# Mutating a minibinder against a cupin domain protein

The target is a cupin domain-containing protein from an unclassified Mesorhizobium, and the binder has 81 residues.

Target sequence: MQIAAINGAAELCIFEQWVGPGTGAPTHAHAVEEVLTVIAGEAEMWIDDRRAVLTAGQSLIIPAHCKHGFRNVGSGTLHIHAVLASPIFEASFDGAAEPVKRWTP

Starting binder: QLVVYDFGKAKLEVDERNGEPVLVVTRSAKDEREARTILKLMVLSSIYFRKTARKKGAKKIDFRVEVNGRLVGSKVVDVPQ

Folding the sequences together gives this model.
């Protein structure tokens, strides 16, 4: 599931990820606030140098411009629900010259 | 320390409204500011509750937040079929 500018969204990008054990999102940042929710599984999540393990039914608010990431620390599929306060997904990864964009018209 | 919001602690009840079951999800908050944040997060994360709602036959979820036992906010969302 995804909702973004490509589907006519004006303010939000909403998507889900299904992530295998030991994988995840490397450290990156968004220009907007993000809410990450674990729907199923176990994720280690970090913002800068702070870390926590989140499980099903738990959410993290990631402030705009804060470097963050997550990793599936469980043995099954990690199901993540994400909301960005922008109709376009844009992520700046360490070492990358340009942001990654997704679901643009 | 990261501030983690945990909706597994919500109280779940099924209420009947106009002959239809509604999943009622209630969380406590320490004050009105936290209540607004929790309510917003529950609505944004409503997908977490959809399986339970469907299992109970509910087409709607009523998210409620209380401070000291008093209701301070609520929002009803539809469950996609």
């Amino acid at each position: 599931m995804q909702i973004a500018a490509i589907n006519g969204a004006a303010e939000l990008c909403i998507f889900e990820q299904w992530v295998g054990p030991g994988t995840g999102a490397p450290t990156h940042a968004h220009a907007v606030e993000e809410v990450l929710t674990v729907i199923a599984g176990e994720a280690e999540m970090w913002i800068d140098d702070r870390r926590a393990v989140l499980t099903a039914g738990q959410s993290l608010i990631i402030p705009a411009h804060c470097k963050h990431g997550f990793r599936n620390v469980g043995s099954g599929t990690l199901h993540i629900h994400a909301v960005l306060a922008s109709p376009i997904f844009e992520a700046s990864f360490d070492g990358a010259a340009e942001p990654v964009k997704r679901w643009t018209p | 320390q990261l501030v983690v919001y945990d909706f597994g602690k919500a109280k779940l009840e099924v209420d009947e409204r106009n002959g239809e079951p509604v999943l009622v999800v209630t969380r406590s908050a320490k004050d009105e500011r936290e209540a607004r944040t929790i309510l917003k997060l529950m609505v944004l994360s409503s997908i977490y509750f959809r399986k339970t709602a469907r299992k109970k036959g509910a087409k709607k979820i009523d998210f409620r937040v209380e401070v000291n036992g008093r209701l301070v906010g609520s929002k009803v969302v539809d469950v996609p079929q």

The site lies mostly on the target's strands. The binder's N-terminal loop runs along target G57, Q58 and S59, where binder Y5 and F7 form backbone hydrogen bonds. The binder's first helix, through L41, L44, S45, I47 and Y48, covers a patch that includes target V35, T37, I39, I61, H81 and V83.

All structures and outcomes here come from computation, not measurement. Each mutant is compared with the current lead, initially the starting binder.

## F7M

F7M has higher predicted affinity and becomes the current lead. Like phenylalanine, methionine at this loop position rests against target G57 and keeps the backbone hydrogen bond to it. A flexible side chain may fit there more easily than a ring, but the contacts show no gain, and binder S45 even loses its hydrogen bond to target S59.

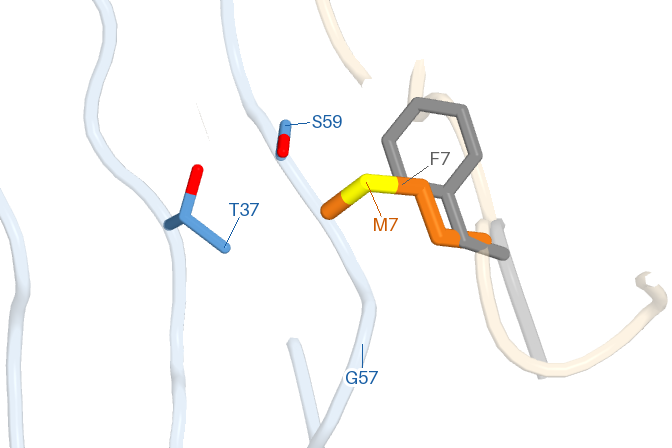
F7M beside target T37, G57 and S59, with the old side chain gray, the new one orange and target residues blue. The close-ups each come from a single predicted structure, whose polar contacts are dashed; the text counts only contacts that most of the models share.

## V3T

V3T ranks about level with the current lead and is not kept. Both side chains only graze target S59 and L60 from the binder's loop, so exchanging a methyl for a hydroxyl probably disturbs little.

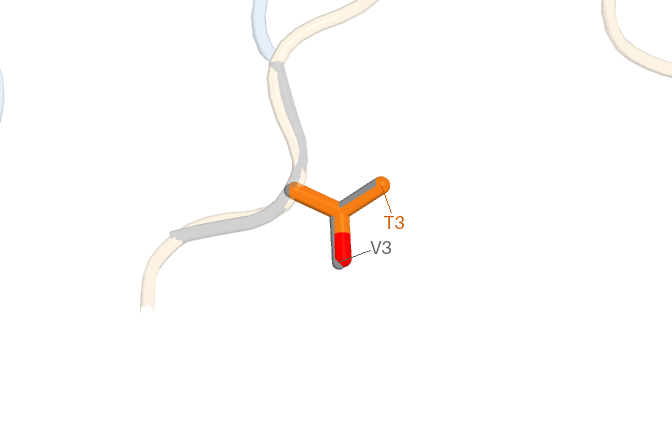
V3T, with no target residue near enough to draw.

## L41F

Predicted affinity is far lower for L41F. The helix leucine lies against target V35 and I61, whereas the mutant cannot be placed on the target with confidence. The rigid ring may be too bulky for this aliphatic patch.

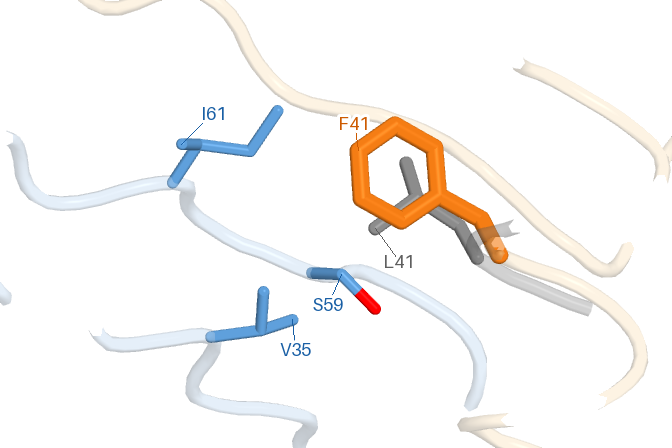
L41F with target V35, S59 and I61.

## V3I

V3I leaves the ranking essentially unchanged, and valine stays. Despite its extra carbon, isoleucine also just brushes target S59 and L60, suggesting that this side chain contributes little to the interface.

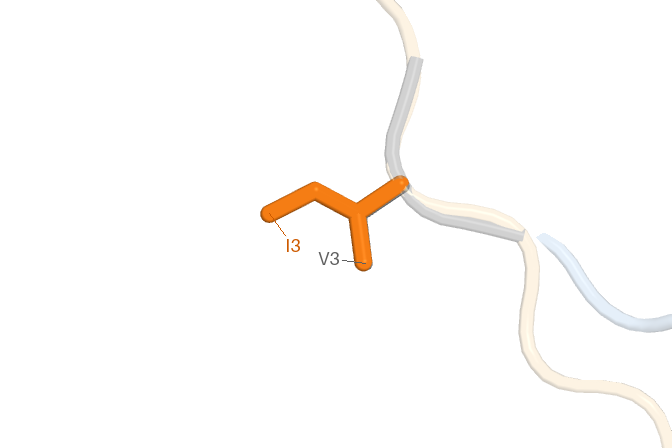
V3I, with no target residue in drawing range.

## I47S

I47S is far inferior by the score. The binder's isoleucine reaches from the helix to target E16, I39 and H81, while serine makes only glancing contact with the last two. Losing that nonpolar bulk probably leaves the patch poorly covered.

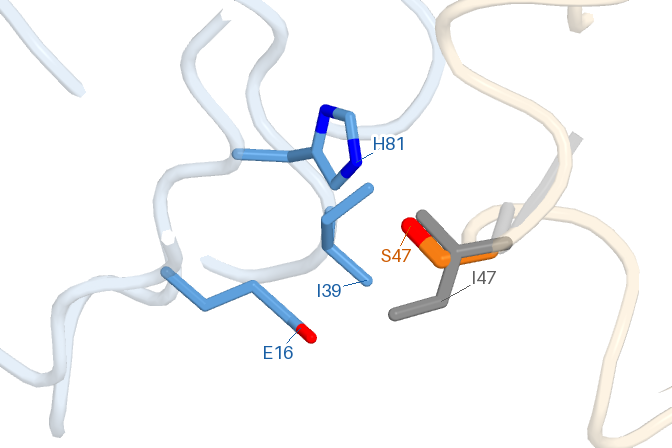
Binder mutation I47S with target E16, I39 and H81.

## L44F

L44F ranks lower than the current lead. The helix leucine sits against target V83, and phenylalanine keeps that contact while also reaching target V35. Touching more of the target does not help here, perhaps because the flat ring fits less well among branched side chains.

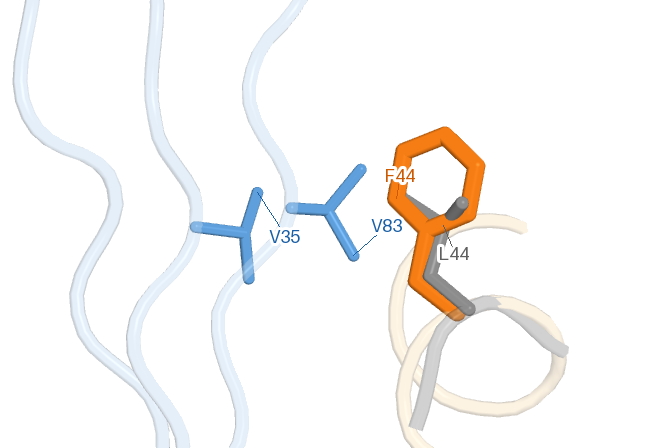
L44F with target V35 and V83.

## L2P

With L2P, predicted affinity is much lower. Leucine in the binder's loop nestles among target I47, R50, R51, A52 and L60, but the mutant has no reliable bound arrangement. Proline shortens the hydrophobic reach and constrains the backbone, and either effect could be responsible.

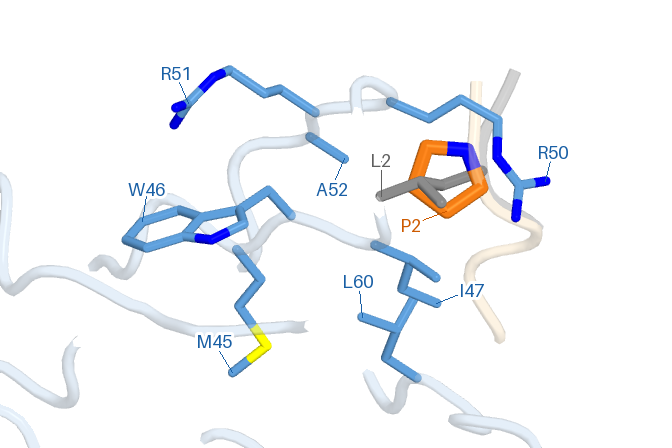
L2P with target M45, W46, I47, R50, R51, A52 and L60.

## Y48I

Y48I is inferior by the score. In the current lead, this helix tyrosine lies over target A56 and G57, while isoleucine only skims target T37, I39 and G57. Binder M7 also loses its packing against target G57, as does binder I47 against target I39. A broad ring seems better suited to covering such small residues.

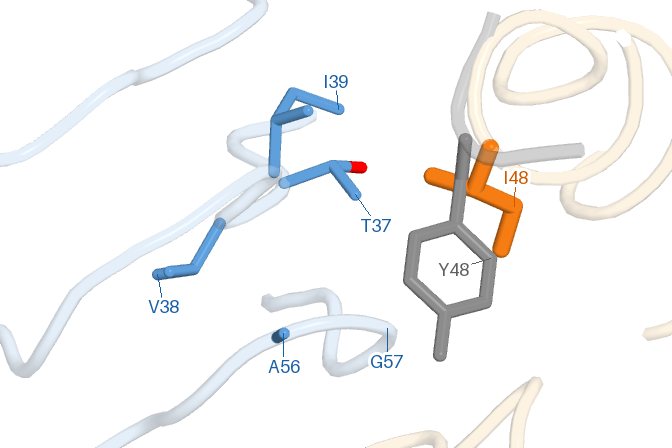
Y48I with target T37, V38, I39, A56 and G57.

## Q1N

Q1N makes no appreciable difference to predicted affinity and is set aside. The binder's terminal glutamine leans on target R50, which the shorter asparagine hardly reaches. That contact therefore appears dispensable.

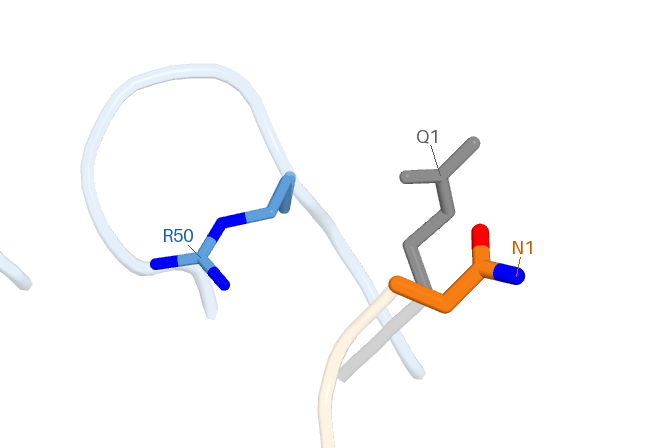
Q1N beside target R50.

## V79L

V79L is about equal by the score, so the current lead stands. Neither residue makes lasting contact with the target from this loop near the binder's C-terminus, consistent with the neutral result.

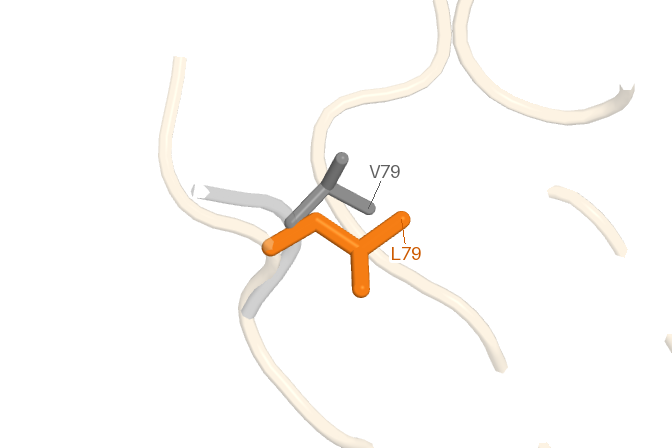
V79L, with no target residue close enough to show.

## I47N

I47N ranks far lower. Asparagine forms a hydrogen bond to target E16 but gives up the isoleucine's packing against target E16, I39 and H81. Together with I47S, this suggests that the position needs hydrophobic bulk, for which a polar bond to an otherwise solvated carboxylate is a poor substitute.

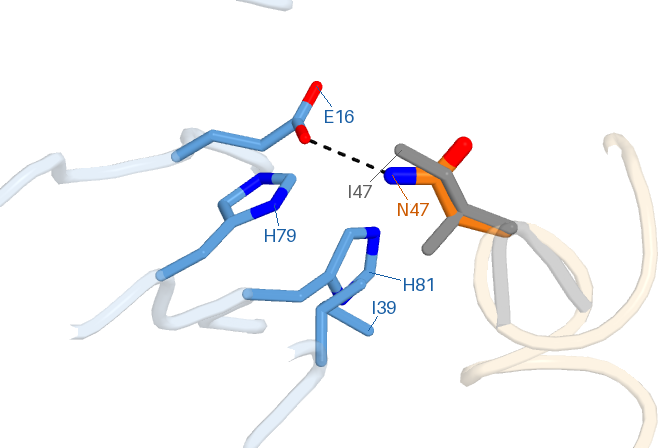
Binder mutation I47N with target E16, I39, H79 and H81.

## Y5N

The Y5N mutant has far lower predicted affinity. The loop tyrosine packs against target I61 while its backbone bonds to target S59; with asparagine, no dependable placement emerges. Asparagine could make the same backbone bond in principle, so the ring is probably what helps hold this segment in place.

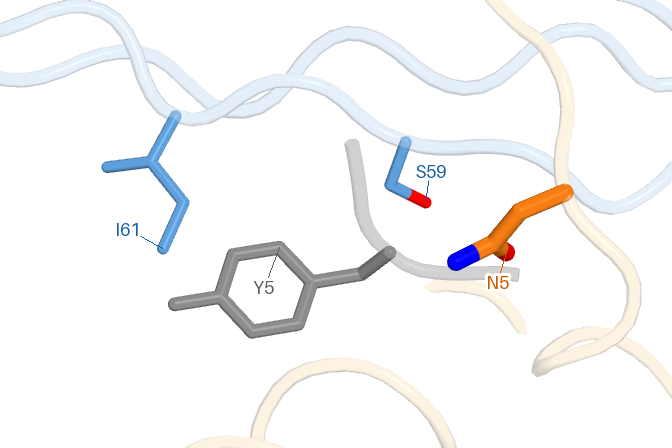
Y5N laid onto the earlier design's pose, with target S59 and I61.

## R27M

R27M is superior by the score and becomes the current lead, which now also carries F7M. The position is on the binder's second strand, and neither residue touches the target consistently. Elsewhere, binder L41 trades target V35 and I61 for S59, and binder I47 loses contact with target I39. These shifts do not explain the gain, which may arise indirectly from removing a charge or altering the binder's own packing.

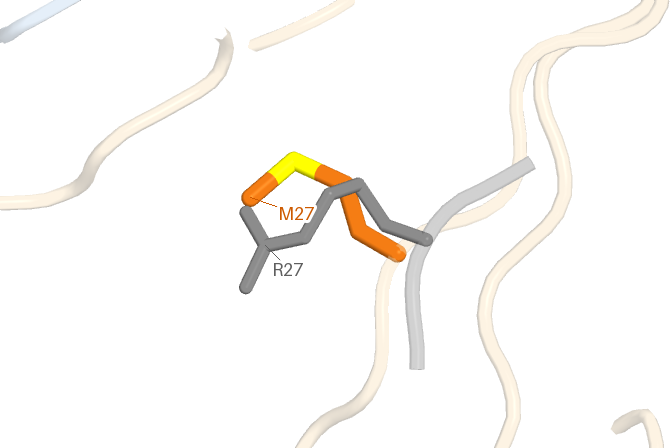
R27M, with no target residue near enough to appear.

## M42L

For M42L, the ranking holds roughly steady, and methionine is retained. Although it neighbours binder L41 in the helix, position 42 has no persistent target contact with either hydrophobic side chain.

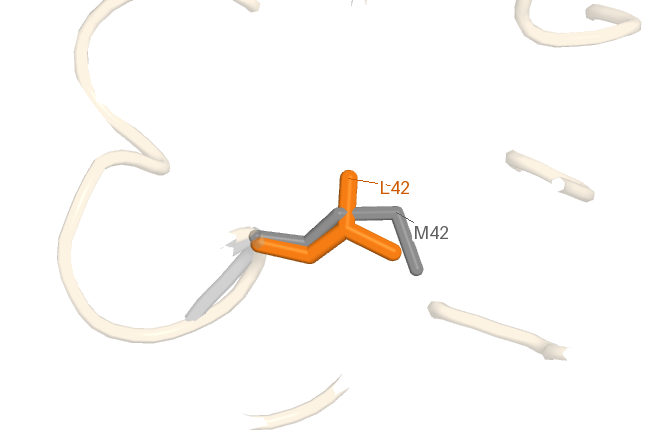
M42L, with no target residue within drawing distance.

## D6E

Predicted affinity is much lower with D6E. Like aspartate, glutamate in this loop packs against target Q58 and hydrogen bonds to it. Binder G8 gains a backbone bond to target G57 and binder L41 regains target V35, while binder M7 loses its packing on target G57. The contacts do not account for so large a drop, though the longer side chain may shift the loop unfavorably.

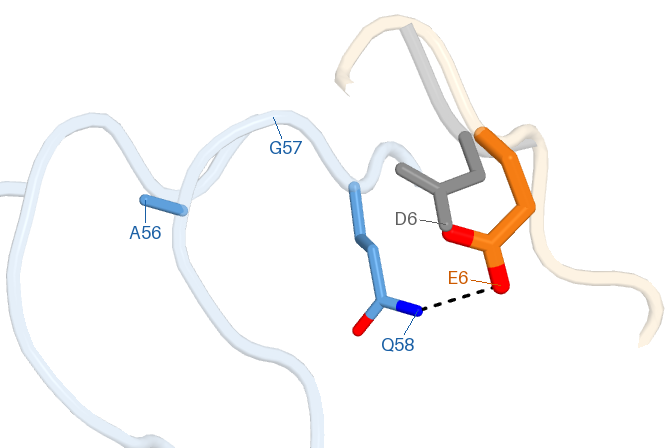
D6E with target A56, G57 and Q58.

## D6Y

D6Y also ranks far below the current lead. Tyrosine replaces the carboxylate that bonds to target Q58, and the model finds no convincing way to seat the mutant. Since glutamate fares badly even with the charge preserved, aspartate's short reach may be what suits this position.

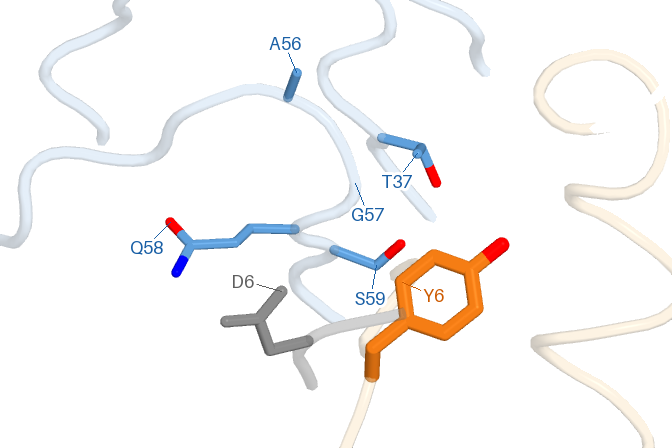
D6Y laid onto the earlier design's pose, with target T37, A56, G57, Q58 and S59.

## The final design

The best design is F7M/R27M. It ranks far higher than the starting binder, and its interface is predicted with confidence.

Final sequence: QLVVYDMGKAKLEVDERNGEPVLVVTMSAKDEREARTILKLMVLSSIYFRKTARKKGAKKIDFRVEVNGRLVGSKVVDVPQ

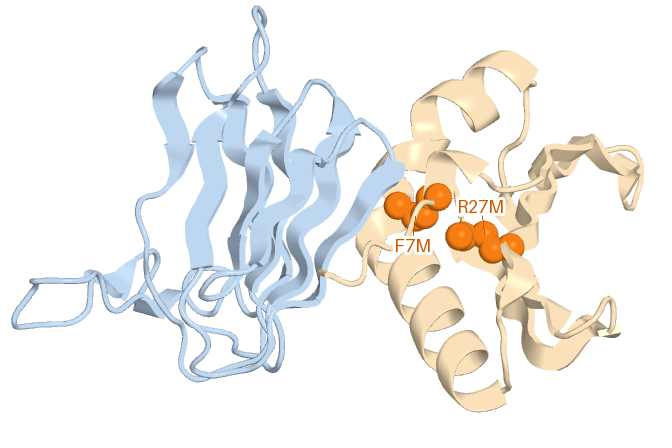
The final complex, with the target pale blue, the binder pale orange and the F7M/R27M side chains as orange spheres.

## What this target wants from a binder

The predictions favor an extended binder segment whose backbone bonds to target S59 and G57 from positions 5 and 7. Along it, they favor leucine at 2 for the cluster around target I47 and L60, tyrosine at 5 against target I61, a short aspartate at 6 for target Q58, and methionine over phenylalanine at 7. Binder V4 also packs against target L54 and Q58, but is untested.

On the helix, the predictions favor leucine at 41 and 44, near target S59 and V83 respectively, a hydrophobic isoleucine at 47 against target H81, and tyrosine at 48 over target A56 and G57. Binder S45, also untested, keeps a hydrogen bond to target T37. Away from the interface, methionine is preferred to arginine at binder position 27, while positions 1, 3, 42 and 79 tolerate the conservative mutations tried.

The changes to avoid, by these predictions, are proline at binder position 2, larger residues at 6, phenylalanine at 41 or 44, small polar residues at 5 or 47, and isoleucine in place of the ring at 48.